# Side-chain replacements in a nanobody modelled against a Legionella YCII-related protein

The target was a YCII-related domain-containing protein from Legionella.

Target sequence: MYEEFPFENYYAFLCSDNNDSIAKRKIAREAHVARLNHLKKEGRLLLAGPLLNPEHLDIPTGGLIIAQFNTLVEAKQWLHEEPYLKTNAYKKVDIHAFKNVFINSST

Starting nanobody, numbered sequentially along the chain: QWQLVESGGGLVQAGGSLRLSCTASGFTFSDNALGWYRQTAGNEREWVAFILTSGSTNYADSVKGRFTISRDNAKNTVYLQMNSLKPEDTAVYYCATTEVVDLTASLYWGQGTPVTVSS

This is the structural model for those sequences.
């Protein structure tokens, strides 16, 4: 089944927050959002947003970013500059390759 | 193998100065942003400052105007000049950089250097 859908160079970044991440996010938010807006302007951002505690929707627990990079090496290099890692807002970021097989139309 | 080795910590009176050094090896230093962090017992590590590969710097509000981060790419070393020290600056100071091992990005930490500011 998945062989019918080409790999479109999407990478998924599964981000995990540190304790007390709200303040750490605030320090780096402008720089972090600017990086995502750059990908968006290039048409490379599929989605991005915080992951939340499902029992307390005001509490971030991580993030999910899905975007295009030409190679895995390029995707890793992009993470070396991640402001949320630098301020220790993210404890870690796990990288996955992603195929976009099912998407709902927002019409 | 990556190494980050902090030095320059010690005991200093309030109002004094210290210069911390962090010497790096095992990675291309000039291609990596580096940061300074500090930790008191029982608390999480607090971000202090970072310096980008471009040379651009950022500081936590609690240290602005008192601390200066700099780098010397020829010596693979990042510095933290700490002036006008206060007792609340007492902590173990760590340098760190982002590493990607396998498919996971996280901070890679040095061993830390203790700083004590007496009143």
């Amino acid at each position: 089944m998945y062989e019918e859908f080409p790999f479109e160079n999407y990478y998924a970044f599964l981000c995990s927050d540190n304790n007390d991440s709200i303040a750490k996010r605030k320090i780096a938010r402008e720089a972090h959002v600017a990086r995502l807006n750059h990908l968006k302007k290039e048409g490379r951002l599929l989605l991005a947003g915080p992951l939340l505690n499902p029992e307390h929707l005001d509490i971030p627990t991580g993030g999910l970013i899905i975007a295009q990079f030409n190679t895995l090496v390029e995707a890793k290099q992009w993470l070396h500059e991640e402001p949320y890692l630098k301020t220790n807002a993210y404890k870690k970021v796990d990288i996955h390759a992603f195929k976009n097989v099912f998407i709902n139309s927002s019409t | 193998q990556w190494q980050l080795v902090e030095s320059g910590g010690g005991l200093v009176q309030a109002g004094g100065s210290l210069r911390l050094s962090c010497t790096a090896s095992g990675f291309t230093f000039s291609d990596n942003a580096l940061g300074w962090y500090r930790q008191t017992a029982g608390n999480e590590r607090e971000w202090v400052a970072f310096i980008l590969t471009s040379g651009s710097t950022n500081y936590a509000d609690s240290v602005k105007g008192r601390f200066t981060i700099s780098r010397d790419n020829a010596k693979n070393t990042v510095y933290l000049q700490m002036n006008s020290l206060k007792p609340e600056d007492t902590a173990v100071y760590y340098c760190a950089t982002t590493e990607v091992v396998d498919l996971t990005a996280s901070l890679y930490w040095g061993q830390g250097t203790p700083v004590t500011v007496s009143s």

All structures and binding outcomes were computed rather than measured.

## 1. T to N at position 98

The first candidate changed T to N at nanobody position 98, a CDR3 residue that lay against target H80 and hydrogen-bonded to it through its backbone. Predicted binding strength persisted, so the starting design remained the template, the best design so far. N98 added hydrogen bonds to the backbone of target L79, H80 and E82, whose benefit may have been offset by the cost of removing water from the amide.

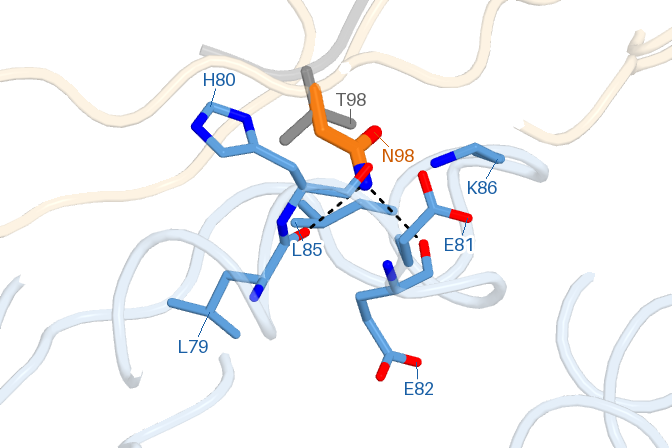
T (gray) to N (orange) at position 98, with target L79, H80, E82, L85 and K86 in blue. Here and below, any dashes link polar atoms that lie close in one sampled model; only those that persist from model to model count as bonds in the text.

## 2. L to E at position 107

In CDR3, L107 rested against target N88 and was replaced with E. Set against the template, the candidate's predicted binding was far inferior. No reliable binding geometry emerged, possibly because a charged group suited this packing site poorly.

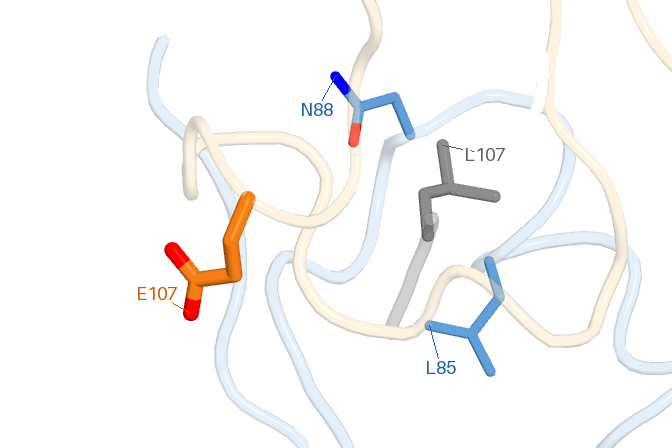
L to E at position 107, overlaid on the template's pose beside target L85 and N88.

## 3. S to K at position 106

The neighbouring S106, which contacted target K92, was changed to K. This candidate was predicted to bind about as effectively as the template, which was kept. K106 still lay against K92, and its flexibility may have kept the positive charges apart.

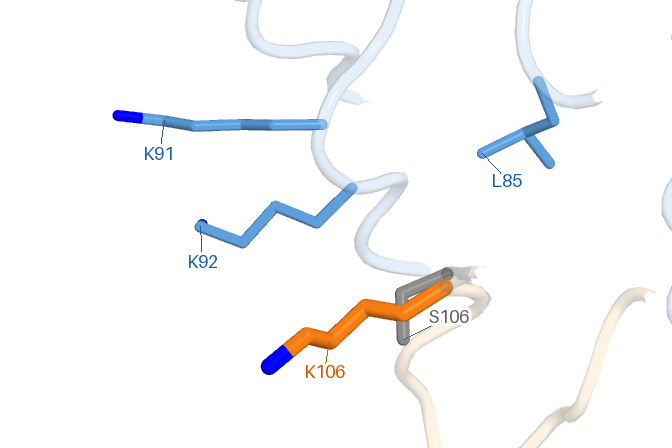
S to K at position 106, with target L85, K91 and K92.

## 4. A to W at position 105

CDR3 residue A105, which touched target L79 and shared a main-chain hydrogen bond with target V93, became W. Predicted affinity was severely compromised. The nanobody could not be placed with confidence, suggesting that the indole was too large for a site where the backbones met.

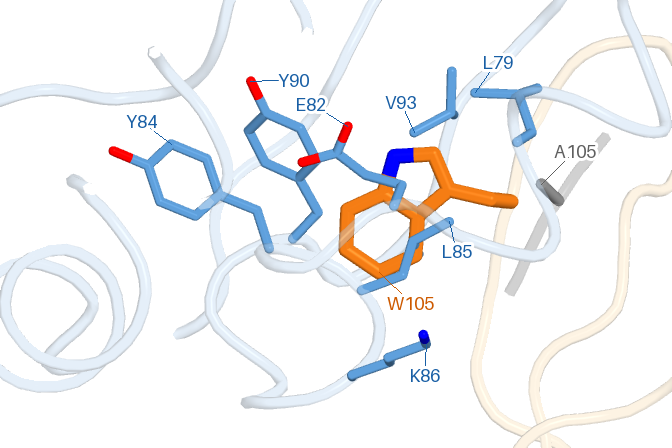
A to W at position 105, overlaid on the template's pose near target L79, Y84, L85 and V93.

## 5. T to Q at position 98

This candidate changed T to Q at position 98, beside target H80. Judged against the template, it conferred essentially no change in predicted binding and was not adopted. Q98 hydrogen-bonded to the H80 backbone and reached target L85, but added polar contact again appeared to bring little net benefit.

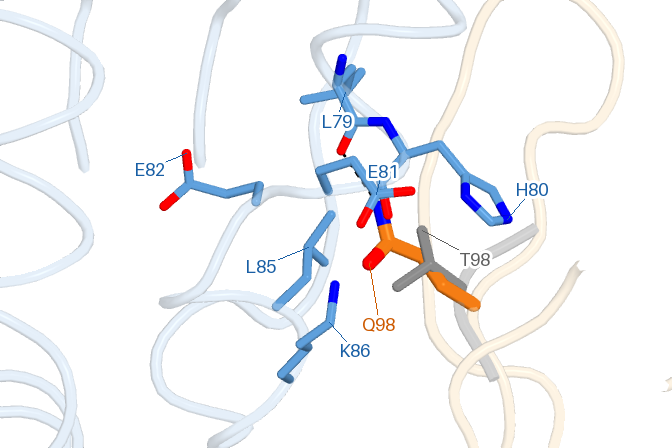
T to Q at position 98, with target L79, H80, L85 and K86.

## 6. F to E at position 50

In CDR2, F50 lay against target K86 and was replaced with E. Predicted binding strength grew, and this candidate became the template. E50 made only marginal contact with K86, so direct contacts did not explain the gain. Longer-range attraction between the carboxylate and the lysine was one possibility.

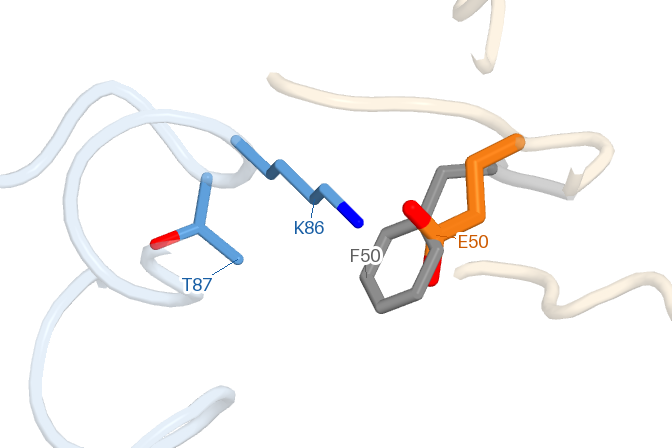
F to E at position 50, with target K86 and T87.

## 7. T to I at position 98

With E50 in place, T98, still contacting target H80, was changed to I. Predicted binding was practically indistinguishable from that of the template, and T was retained. I98 kept the H80 contacts and also touched target L85 and K86. In these backgrounds, the site seemed to accept polar and nonpolar side chains alike.

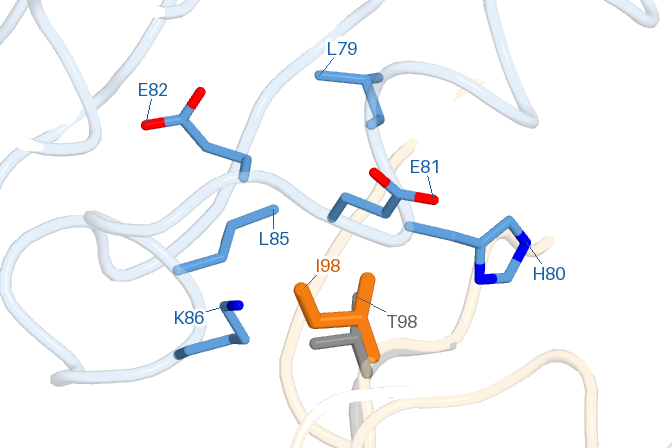
T to I at position 98, with target H80, L85 and K86.

## 8. A to Y at position 105

The next replacement was A to Y at position 105, where alanine met target L79 and paired with the backbone of target V93. The candidate was predicted to be a much weaker binder than the template. Its placement was uncertain, and as with tryptophan, the ring probably demanded too much room.

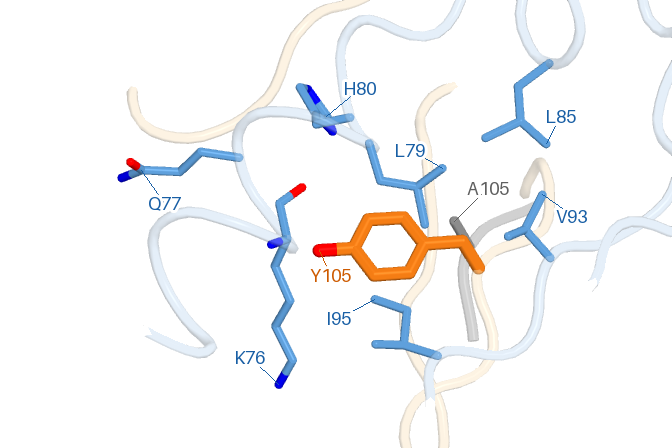
A to Y at position 105, with target L79, H80, L85 and V93.

## 9. L to Q at position 103

CDR3 residue L103 packed against target L72 and I95 and made a main-chain hydrogen bond with I95. When it was replaced with Q, predicted affinity was heavily compromised. No dependable complex was obtained. Because glutamine is similar in size to leucine, the likely problem was its polar amide beside hydrophobic target residues.

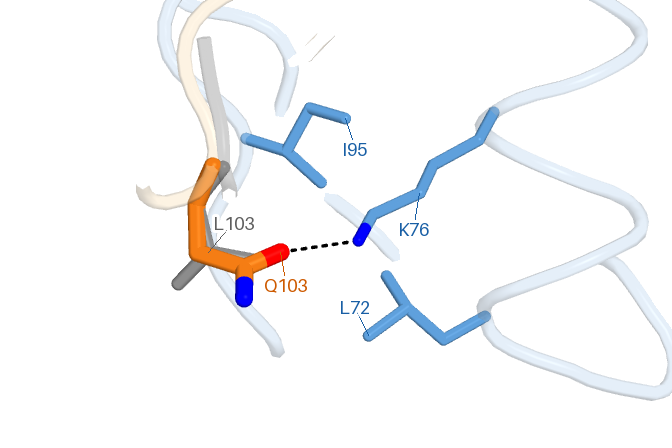
L to Q at position 103, with target L72, K76 and I95.

## 10. A to K at position 105

This candidate changed A to K at position 105, next to target L79 and V93. Relative to the template, it conferred greatly diminished binding in the prediction. No convincing arrangement was found, plausibly because lysine brought both length and charge into a confined, nonpolar site.

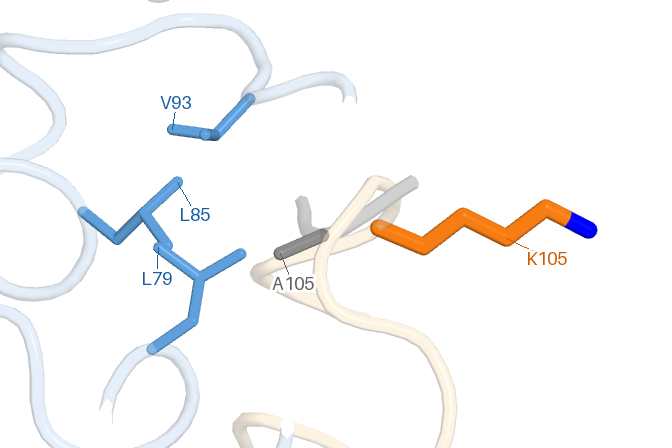
A to K at position 105, overlaid on the template's pose with target L79, L85 and V93.

## 11. A to S at position 105

The same alanine, in contact with target L79 and V93, was changed to S. Predicted binding strength shrank sharply, and the binding geometry was again uncertain. Serine adds only a hydroxyl, so bulk alone was unlikely to explain the losses here. The site appeared to disfavour polarity as well.

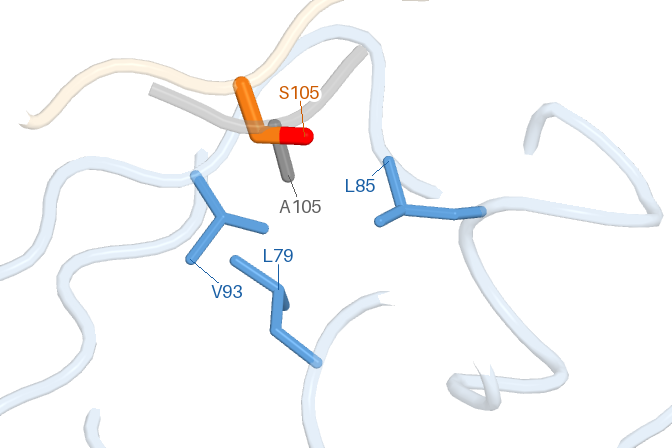
A to S at position 105, with target L79, L85 and V93.

## 12. L to E at position 52

CDR2 residue L52, which only grazed target K86, was replaced with E. Set against the template, predicted binding was superior, and E52 was carried forward alongside E50. The new carboxylate formed a salt bridge with K86, which presumably outweighed repulsion from nearby target E81. Elsewhere, nanobody R45 gained a backbone hydrogen bond to target N88, while L103 lost its packing against target I95.

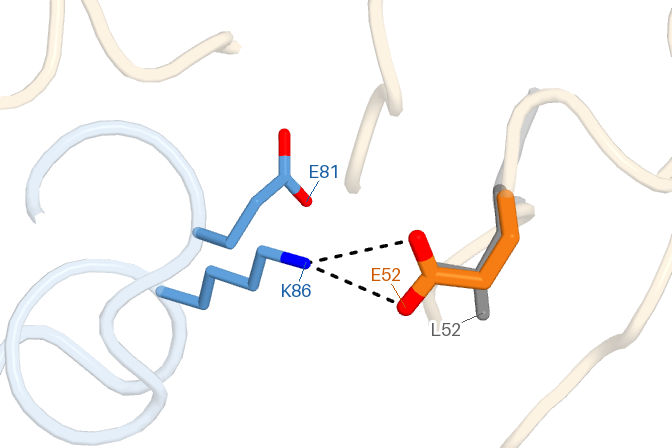
L to E at position 52, with target E81 and K86.

## 13. L to H at position 107

Nanobody L107, now touching target L85 as well as N88, was changed to H. The candidate was predicted to be a far weaker binder than the template. H107 hydrogen-bonded to N88 and the L85 backbone but no longer packed against L85, and nanobody R45 lost its bond to N88. The new polar contacts apparently could not substitute for leucine's nonpolar fit.

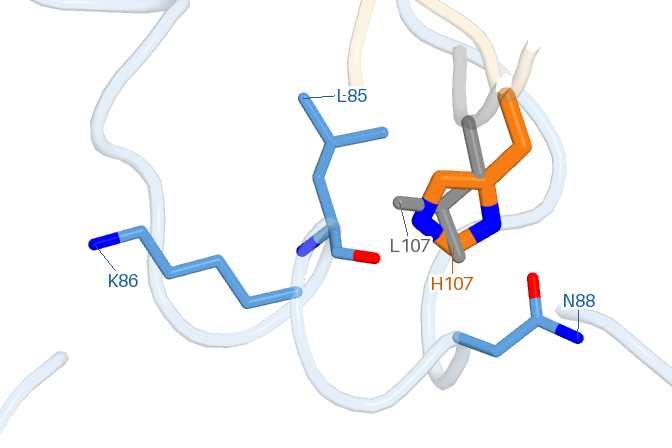
L to H at position 107, with target L85, K86 and N88.

## 14. N to S at position 32

In CDR1, N32 hydrogen-bonded to target H80 and was replaced with S. Predicted affinity was compromised, and the template kept its asparagine. S32 made no consistent contact with the target, probably because it was too short to reach the histidine.

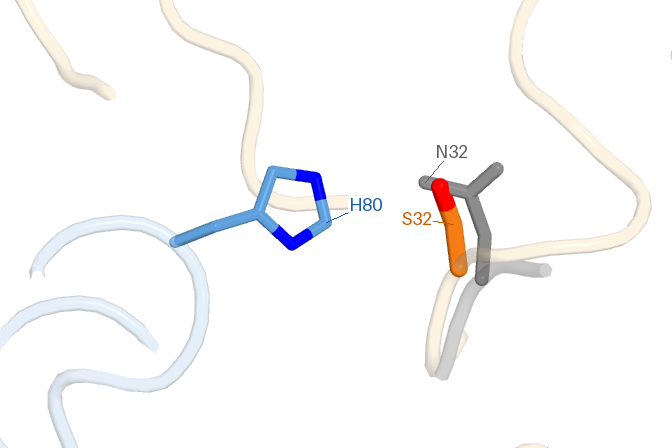
N to S at position 32, with target H80.

## 15. V to I at position 100 and A to V at position 105

This candidate combined V to I at position 100, which touched target K76 and H80, with A to V at position 105, which contacted target L79 and V93. Judged against the template, the pair conferred improved predicted binding, and both were carried forward.

I100 kept the same partners, whereas V105 retained alanine's contacts and also reached target L85. Elsewhere, nanobody L103 regained packing against target I95 and E44 reached target N18, while T98 lost its backbone bond to H80 and L107 its contact with L85. Valine may have filled the nonpolar site more completely, but neither replacement was tested alone, so the gain could not be assigned to either.

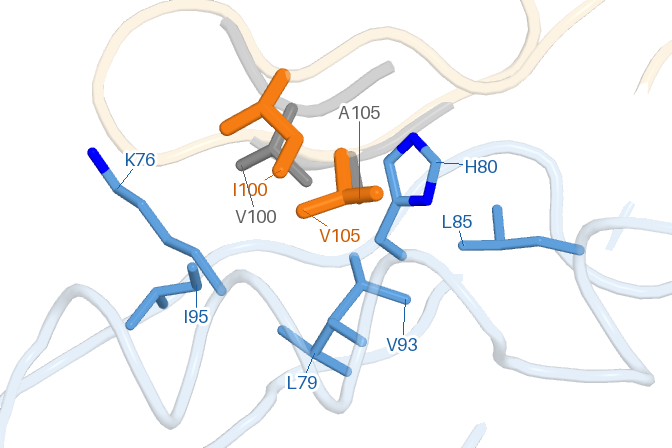
V to I at position 100 and A to V at position 105, with target K76, L79, H80, L85 and V93.

## 16. V to M at position 105 and S to M at position 106

Methionine replaced both V105, which contacted target L79, L85 and V93, and S106, which lay against target K92. Predicted binding strength shrank greatly, and no trustworthy complex resulted. Crowding at position 105 would have fitted the earlier results, although either replacement could have been responsible.

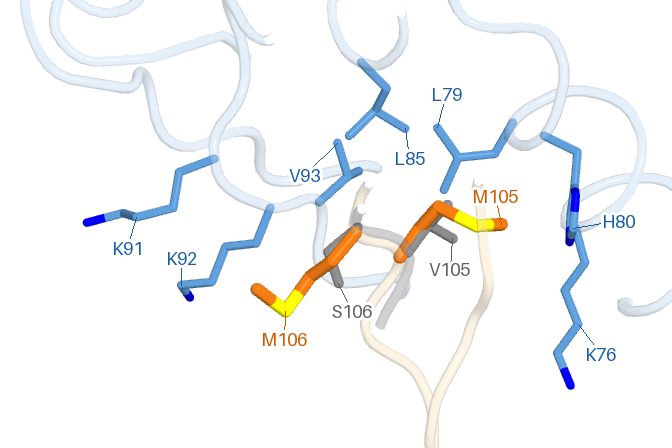
V to M at position 105 and S to M at position 106, with target L79, L85, K92 and V93.

## 17. T to N at position 98

The T to N replacement at position 98 was repeated on the current template, where threonine simply packed against target H80. This time, predicted binding was far inferior. N98 kept that packing and added hydrogen bonds with H80, so its own contacts did not explain the loss. Nanobody L103 stopped packing against target I95 and the contacts of framework E44 shifted, suggesting that the revised interface accommodated asparagine differently from the starting one.

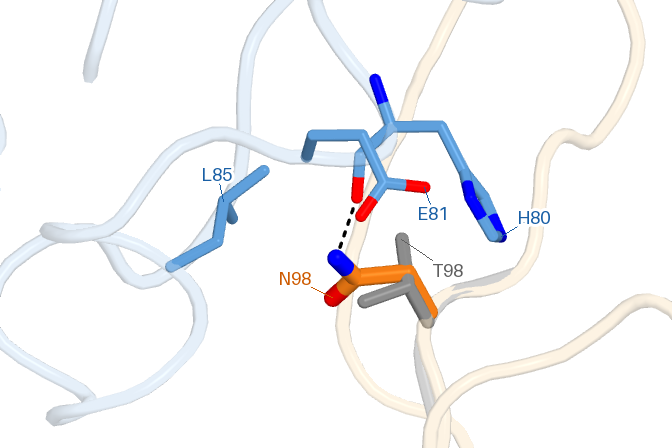
T to N at position 98, with target H80, E81 and L85.

## 18. S to L at position 106

Nanobody S106, beside target K92, was replaced with L. The candidate was predicted to bind much more weakly than the template and could not be positioned reliably. Since lysine had been tolerated in the starting design, length alone seemed an unlikely cause. Leucine's branching, its hydrophobicity or the changed template may have mattered.

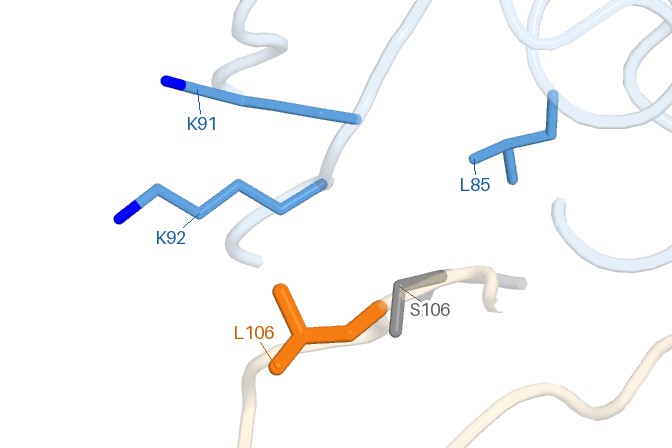
S to L at position 106, with target L85, K91 and K92.

## The final design and the target's preferences

Candidate 15 was the best overall, with far better predicted binding than the starting nanobody and a confidently modelled interface. It carried F to E at position 50, L to E at position 52, V to I at position 100 and A to V at position 105.

Final sequence: QWQLVESGGGLVQAGGSLRLSCTASGFTFSDNALGWYRQTAGNEREWVAEIETSGSTNYADSVKGRFTISRDNAKNTVYLQMNSLKPEDTAVYYCATTEIVDLTVSLYWGQGTPVTVSS

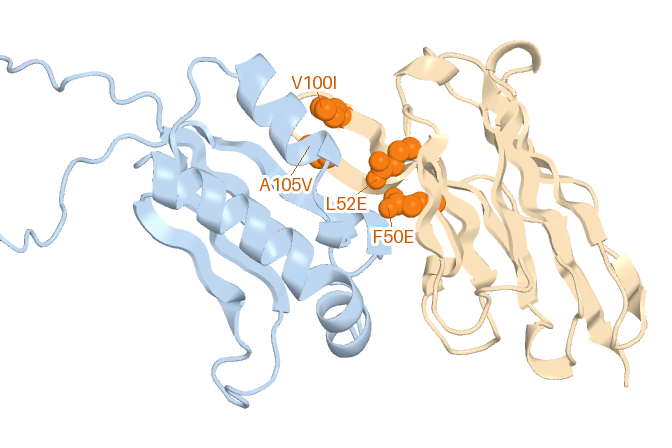
The final complex, with the target in pale blue, the nanobody in pale orange and the replaced side chains as orange spheres.

The predictions favoured a CDR3 whose backbone paired with the target strand at V93 and I95, supported by well-fitted aliphatic side chains. These were leucine at position 103 against target L72 and I95, a small nonpolar residue at 105 against target L79, and leucine at 107 beside target N88. At 105, valine did best when accompanied by isoleucine at 100.

Around target K86, the predictions favoured glutamate at nanobody positions 50 and 52, and at target H80 they favoured keeping the hydrogen bond from nanobody N32. Framework residues Y37, E44, R45, W47 and W109, together with CDR3 residues D102 and T104, also contacted the target but were never varied.

The choices to avoid, on this evidence, were polar or charged replacements at 103 and 107, bulky or polar ones at 105, leucine at 106 and serine at 32. Threonine remained the safest choice at 98, where additional hydrogen bonds never improved predicted binding and a replacement tolerated on one template was costly on another.